Minibinder mutants against an HPt domain-containing protein from Thiothrix

Target sequence: MEYKITLALDTLIADLGEEEAVDFVRFALPRLNERRELLHTLLDQGDWKAAASLAHKTLSSVRVYDDGSLEAALLTVERQAVAEISQAAFQQDLQDTFKRVLARVEAWLGTIERNRLNSP

Starting binder sequence: SRRARIARTREFEAVLRRGIAAFKVRLKQVSSGDHKKTLRNIISAFKGVLAWEQEALAADLAAL

In silico complex, binder last:
């Protein structure tokens, strides 16, 4: 499967080198998944203030991976748009979007790591 | 475990600090405004992640 990623990931390789870009992503990916899980829990519990704080912190790193769709949803949570973020449909769409971004990054990492294992 | 998480956080901090330093050097070398904007966005993102890792590390150390 051809993985398509944001220009930011390509810039990481171009300007850092492959080894350092992989190191960053390898550490960042589990953190991003932890944030997805916690954010889902907070929204499900109706803890809008905590969810907004987590969304704010998550926005700091998401621009490296995201094509804008995850950023838009996180901004909605950050501003505590309760009428929207309390809806099950919104929360499911946020989870689906987050998972798609994670899957793109995982595929990117897997492709690069296979290439490195085949190198001397 | 908490000690394993502390160790991984310290490793990630090192990766982030090296990345920020490398991008700052690169920022001085490029002439394109669009490329500079991309690098500034990446530096900002790395700094944000670093701040979060430092916060998490402090919390983990306090809980030892």

Each effect described here rests on an interface score from a structure prediction model, so structures and outcomes alike are computed rather than measured.

1. What does T9R, in the binder's first helix, do to the starting design? The mutation is predicted to weaken binding. In the parent sequence, binder Thr9 forms a hydrogen bond with target Arg31. The mutant cannot be placed on the target with confidence, so its contacts are unknown. A plausible reading is that arginine removes a small hydrogen-bonding partner and brings a second positive charge close to Arg31.

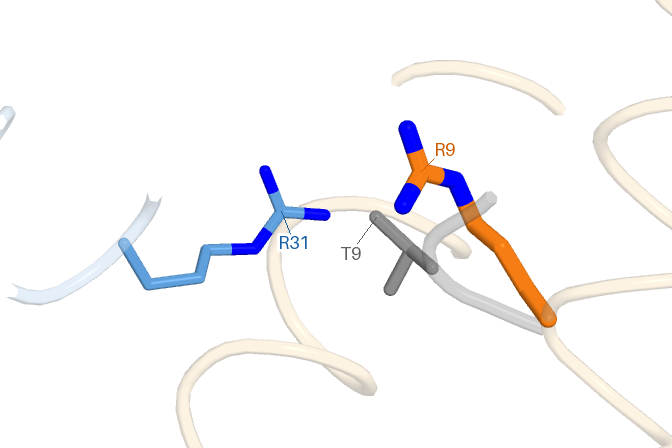
T9R beside target Arg31, with the old side chain in gray, the new one in orange and the target residue in blue. Dashes in these pictures mark polar contacts in a single prediction; a bond that most other predictions lack is treated as absent in the text.

2. How does L16M, further along the first helix, compare with the parent sequence? Predicted binding is much weaker. Binder Leu16 rests against the ring of target Phe24, and no reliable arrangement of the complex emerges with methionine. Both side chains are hydrophobic and similar in size, which suggests that this spot depends on the particular branched shape of leucine. Leu16 stays.

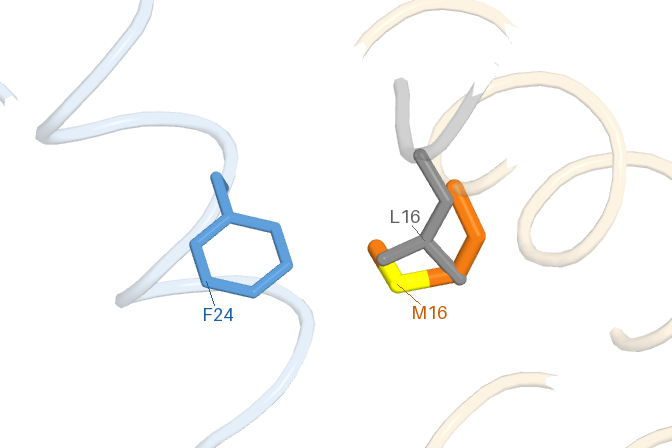
The binder's L16M mutation, shown with target Phe24.

3. What follows from F46I in the binder's second helix? This mutant is inferior by the score. Binder Phe46 lies against two hydrophobic target residues, Leu12 and Phe24. Isoleucine is also nonpolar, but it is shorter and has no flat ring, so it may be unable to span the pair. The mutant's position on the target is too uncertain to confirm this.

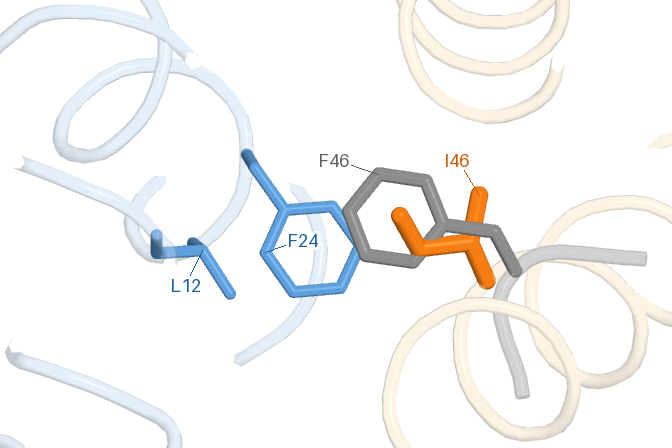
F46I with Leu12 and Phe24 of the target.

4. And what of serine at the same position, F46S? The modelled interface deteriorates. Binder Ser46 still touches target Phe24 but no longer reaches Leu12, and a new contact between binder Leu39 and target Thr11 does not make up the difference. Taken with the isoleucine mutant, this suggests that the patch needs the reach and broad surface of an aromatic ring. The parent sequence keeps Phe46.

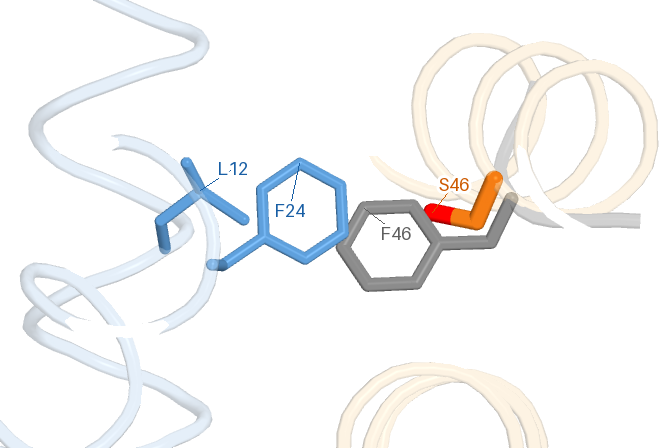
Binder position 46 in the F46S mutant, alongside target Leu12 and Phe24.

5. Does E55A, in the second helix, change the outcome? Predicted binding is about the same, and the mutation is not kept. Binder Glu55 forms a salt bridge with target Lys57, whereas alanine makes no lasting contact. Elsewhere, binder Arg8 settles against target Phe27. Either the salt bridge contributes little, as is common for charge pairs exposed to water, or the added contact offsets its loss.

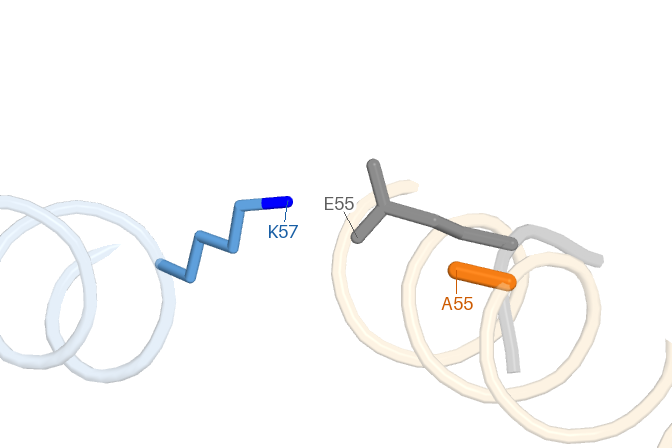
E55A in the binder, with Lys57 of the target.

6. What happens when F12Y adds a hydroxyl group to a ring in the first helix? This is predicted to weaken binding. Binder Phe12 sits among target Phe24, Phe27 and Ala28, but tyrosine retains only Phe27. Binder Val15 also loses touch with target Asp23, as does binder Leu39 with target Asp15. The hydroxyl probably fits poorly in this nonpolar site, displacing the ring and disturbing the fit further away.

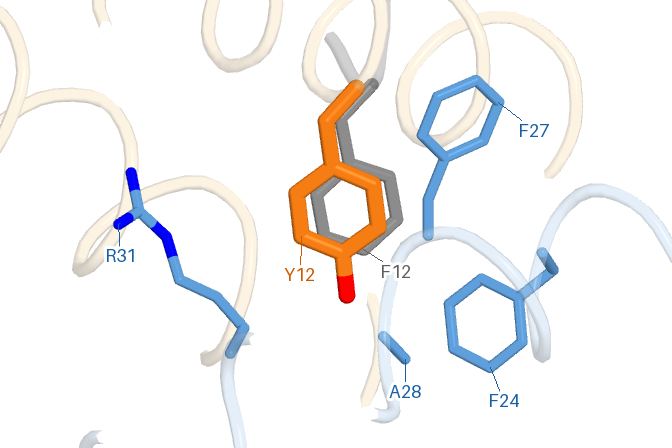
F12Y among target Phe24, Phe27, Ala28 and Arg31.

7. How does the charge reversal R8D, in the first helix, fare? Predicted binding is much stronger, and this mutant becomes the parent sequence. Binder Arg8 only grazes target Phe27, whereas Asp8 lies against that ring and forms a salt bridge with target Arg31. Arg31 also gains a contact with binder Phe12 while giving up its hydrogen bond to binder Thr9. The likely explanation is that an attractive charge replaces a repulsive one near Arg31, at the edge of the aromatic patch.

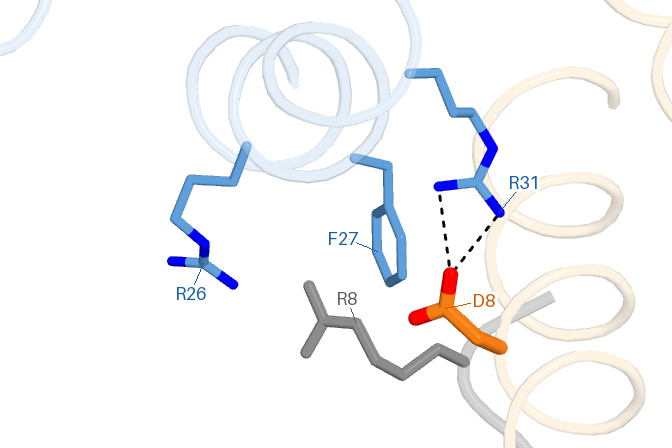
The binder's R8D mutation with the target's Arg26, Phe27 and Arg31.

8. With Asp8 in place, what is the effect of F12I? The modelled interface deteriorates sharply. In the parent sequence, binder Phe12 now touches target Phe24, Phe27, Ala28 and Arg31. The isoleucine mutant gives no dependable structure of the complex. Presumably a shorter side chain that branches next to the backbone cannot fill the space that the ring occupies among these residues.

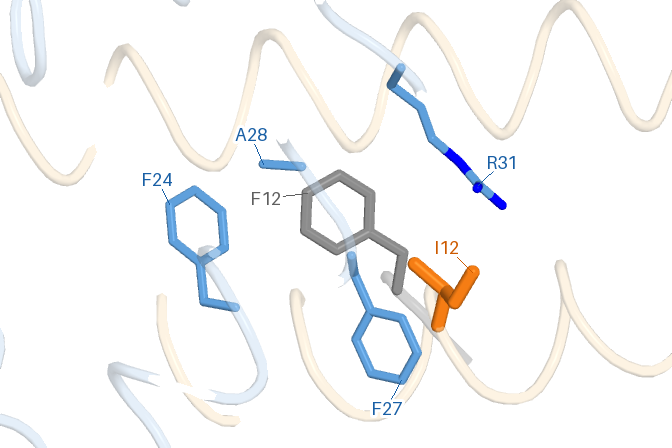
F12I, shown with Phe24, Phe27, Ala28 and Arg31 of the target.

9. Where does F12V stand against the parent sequence? It is far inferior by the score. Valine is smaller still than isoleucine, and again the binder's placement is too uncertain to show what becomes of the contacts around target Phe24 and Phe27. With tyrosine, isoleucine and valine all falling short, binder position 12 appears to need a ring that is both large and wholly nonpolar. Phe12 is retained.

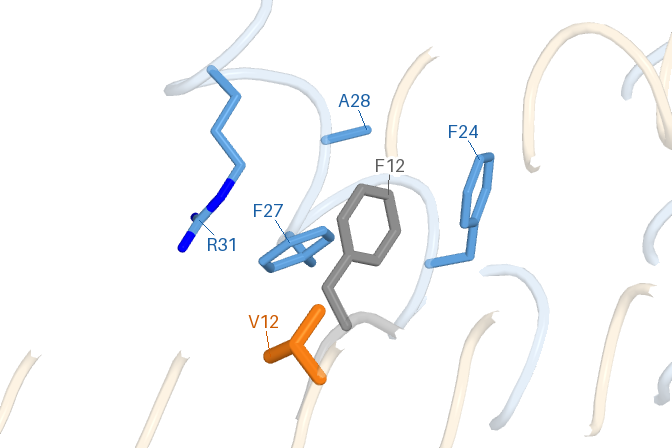
Target Phe24, Phe27, Ala28 and Arg31 around the binder's F12V mutation.

10. What does the charge reversal D34R do in the second helix? It leaves predicted binding essentially unchanged, and the parent sequence keeps Asp34. Neither aspartate nor arginine at this binder position holds a persistent contact with the target. The contrast with position 8 suggests that a side chain's charge matters mainly when a charged target residue lies within reach.

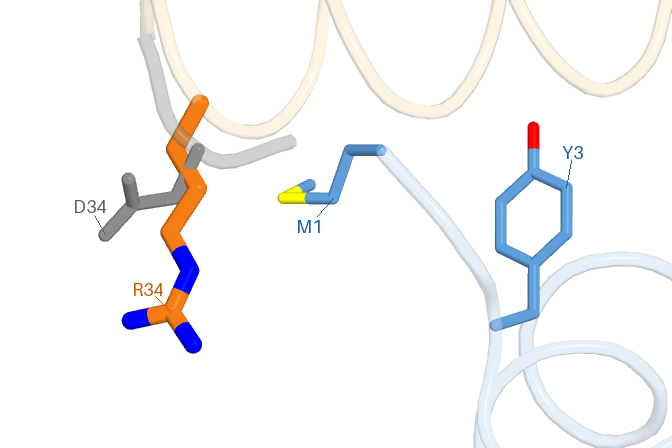
D34R in the binder, with target Met1 and Tyr3.

11. How does the design respond to V15L, a slightly longer side chain in the first helix? The mutant is about level by the score and is not carried forward. Binder Val15 already meets target Asp23, Phe24 and Phe27, and leucine keeps these contacts while extending to Glu20. Either residue seems to cover the aromatic surface adequately, and extra nonpolar contact with a charged glutamate may be worth little.

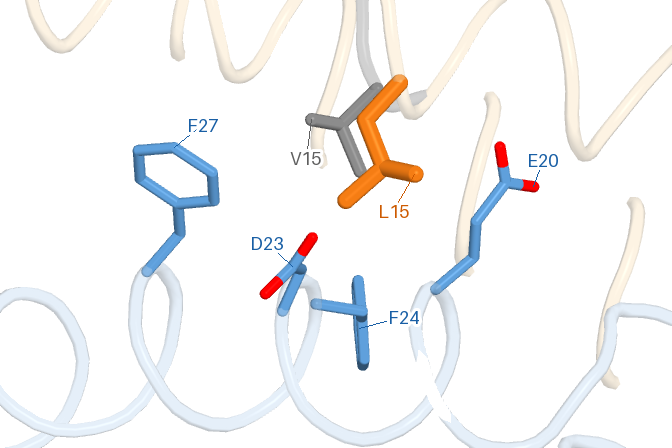
V15L next to target Glu20, Asp23, Phe24 and Phe27.

12. What comes of A45M, in the middle of the second helix? Predicted binding hardly moves, so the parent sequence stays as it is. Binder Ala45 only brushes target Ser60 and Val64, while methionine lies against both and also reaches Phe24 and Ser61. The added contacts bring no evident benefit. One possibility is that the cost of holding a long, flexible side chain still cancels the gain from burying it.

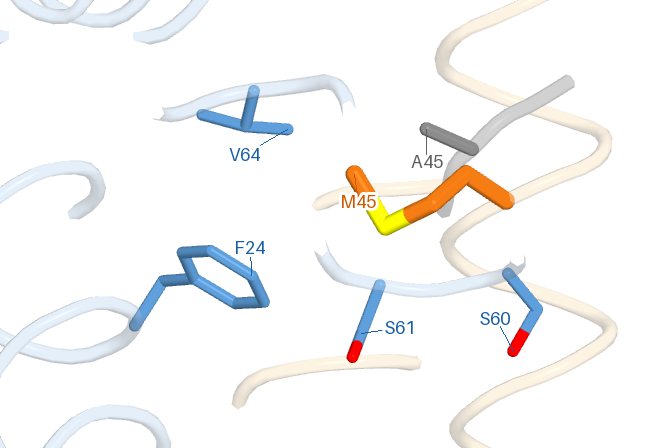
A45M with the target's Phe24, Ser60, Ser61 and Val64.

13. Does it matter if R26K exchanges one positive residue for another in the binder's first helix? By the score, the two are roughly equivalent, and arginine stays. Binder Arg26 both leans on target Asp15 and forms a salt bridge with it. Lysine remains in contact but loses the bridge. This charge pair therefore seems to contribute little, perhaps because Asp15 has another polar partner in binder His35.

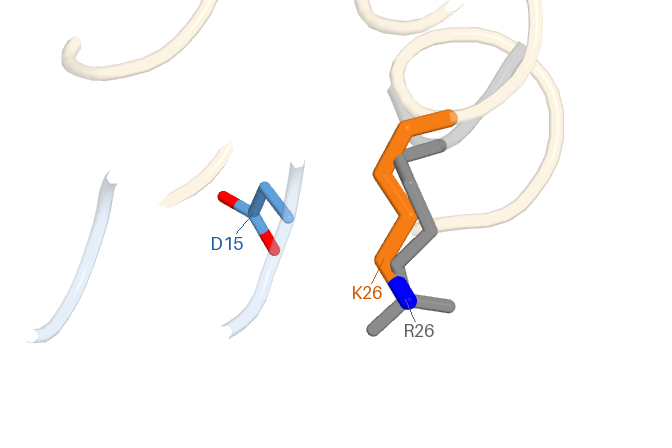
The binder's R26K mutation beside target Asp15.

14. What is the result of D34S, which puts a small neutral residue in the second helix? The modelled interface is neither better nor worse to any clear degree, and the mutation is set aside. Like aspartate, serine at binder position 34 has no regular partner on the target. Negative, positive and neutral side chains all give similar results here, as expected for a position outside the interface.

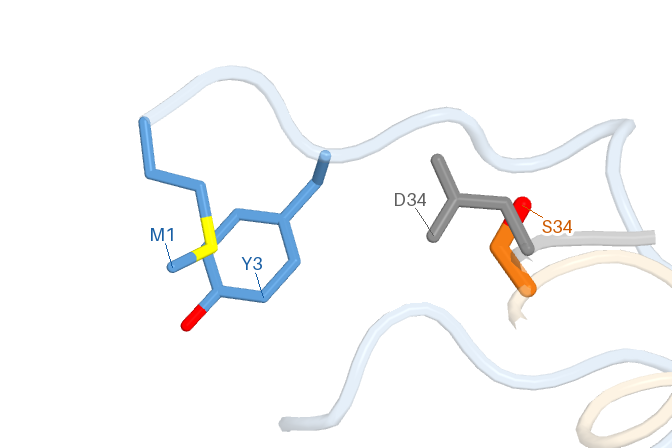
D34S, shown with Met1 and Tyr3 of the target.

15. How does I42Y, in the second helix, affect the complex? It is predicted to strengthen binding and joins Asp8 in the parent sequence. Binder Ile42 touches target Ala8 and Thr11, whereas tyrosine lies against Thr11 and Leu12 and forms a hydrogen bond to the backbone of Leu12. Other binder residues gain contacts too: Arg18 forms a salt bridge with target Asp23, His35 presses against target Asp15, and Phe46 reaches target Leu16. A ring for packing, tipped with a hydroxyl that finds a partner, may seat the binder more closely along this target helix.

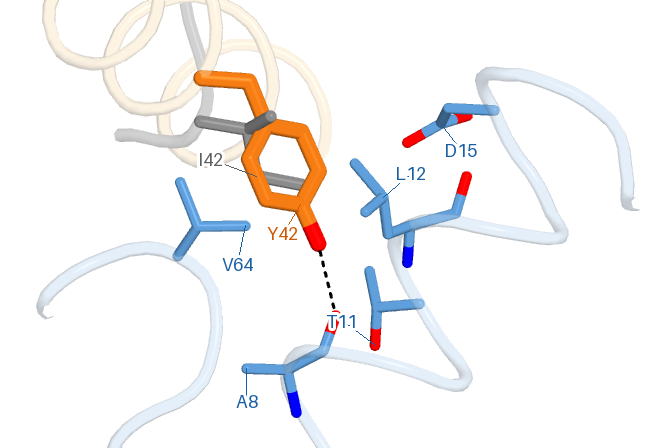
I42Y with target Ala8, Thr11, Leu12, Asp15 and Val64.

16. What does A45N do in the parent sequence carrying Asp8 and Tyr42? The mutant is superior by the score, and Asn45 is carried forward. Like alanine, asparagine makes only glancing contact with target Ser60 and Val64, and it also skims Arg63. Meanwhile, binder Trp52 loses a hydrogen bond to target Ser60. These contacts do not explain the gain. A modest polar side chain may suit this partly polar surface, although the comparison with methionine is imperfect because that mutant lacks Tyr42.

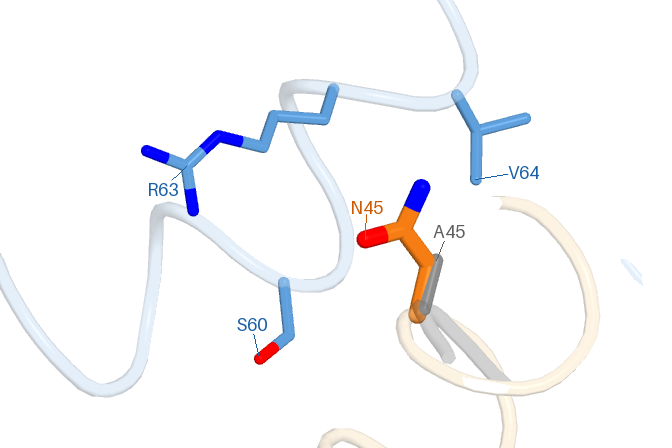
A45N near Ser60, Arg63 and Val64 of the target.

17. What happens with L16W, which places an aromatic side chain in the first helix? Predicted binding is far weaker, and the parent sequence keeps leucine. Binder Leu16 fits against target Phe24, but the tryptophan mutant yields no trustworthy placement from which to read new contacts. Its double ring may be too bulky for the space. Since methionine also fares poorly here, shape appears to count for more than hydrophobicity alone.

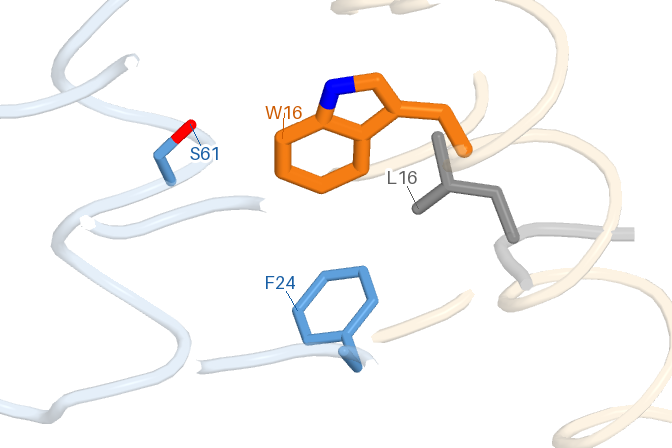
L16W in the binder, beside target Phe24.

The best design of the series carries R8D, I42Y and A45N. It is far superior to the starting sequence by the score, and its interface is predicted with confidence.

Its sequence is: SRRARIADTREFEAVLRRGIAAFKVRLKQVSSGDHKKTLRNYISNFKGVLAWEQEALAADLAAL

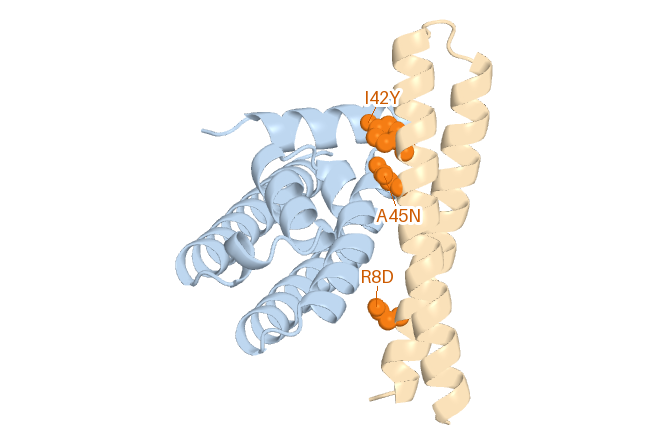
The whole final complex, with the target in pale blue, the binder in pale orange and the side chains that differ from the start as orange spheres.

Against this target, the predictions favor a closely fitted hydrophobic centre. Binder Phe12 lies among target Phe24, Phe27 and Ala28, binder Leu16 meets target Phe24, and binder Phe46 spans target Leu12, Leu16 and Phe24. Every replacement tried at these three binder positions is predicted to weaken binding, while position 15 accepts valine or leucine. Binder Phe23, Val49, Trp52 and Glu53 are among the other residues in contact, but no mutant tests their importance.

Around that centre, the predictions favor an acidic residue at binder position 8 to pair with target Arg31, and a tyrosine at position 42 to reach the backbone of target Leu12. They also favor asparagine at position 45, for reasons that remain unclear. The salt bridges from binder Arg26 and Glu55 each appear dispensable, and position 34 is indifferent to the changes tried.

The choices that the predictions disfavor are arginine at binder positions 8 and 9 near target Arg31, smaller side chains in place of the rings at 12 and 46, a hydroxyl on the ring at 12, and a more flexible or bulkier residue at 16. Added contact alone, as with binder Leu15 or Met45, is not enough to strengthen predicted binding.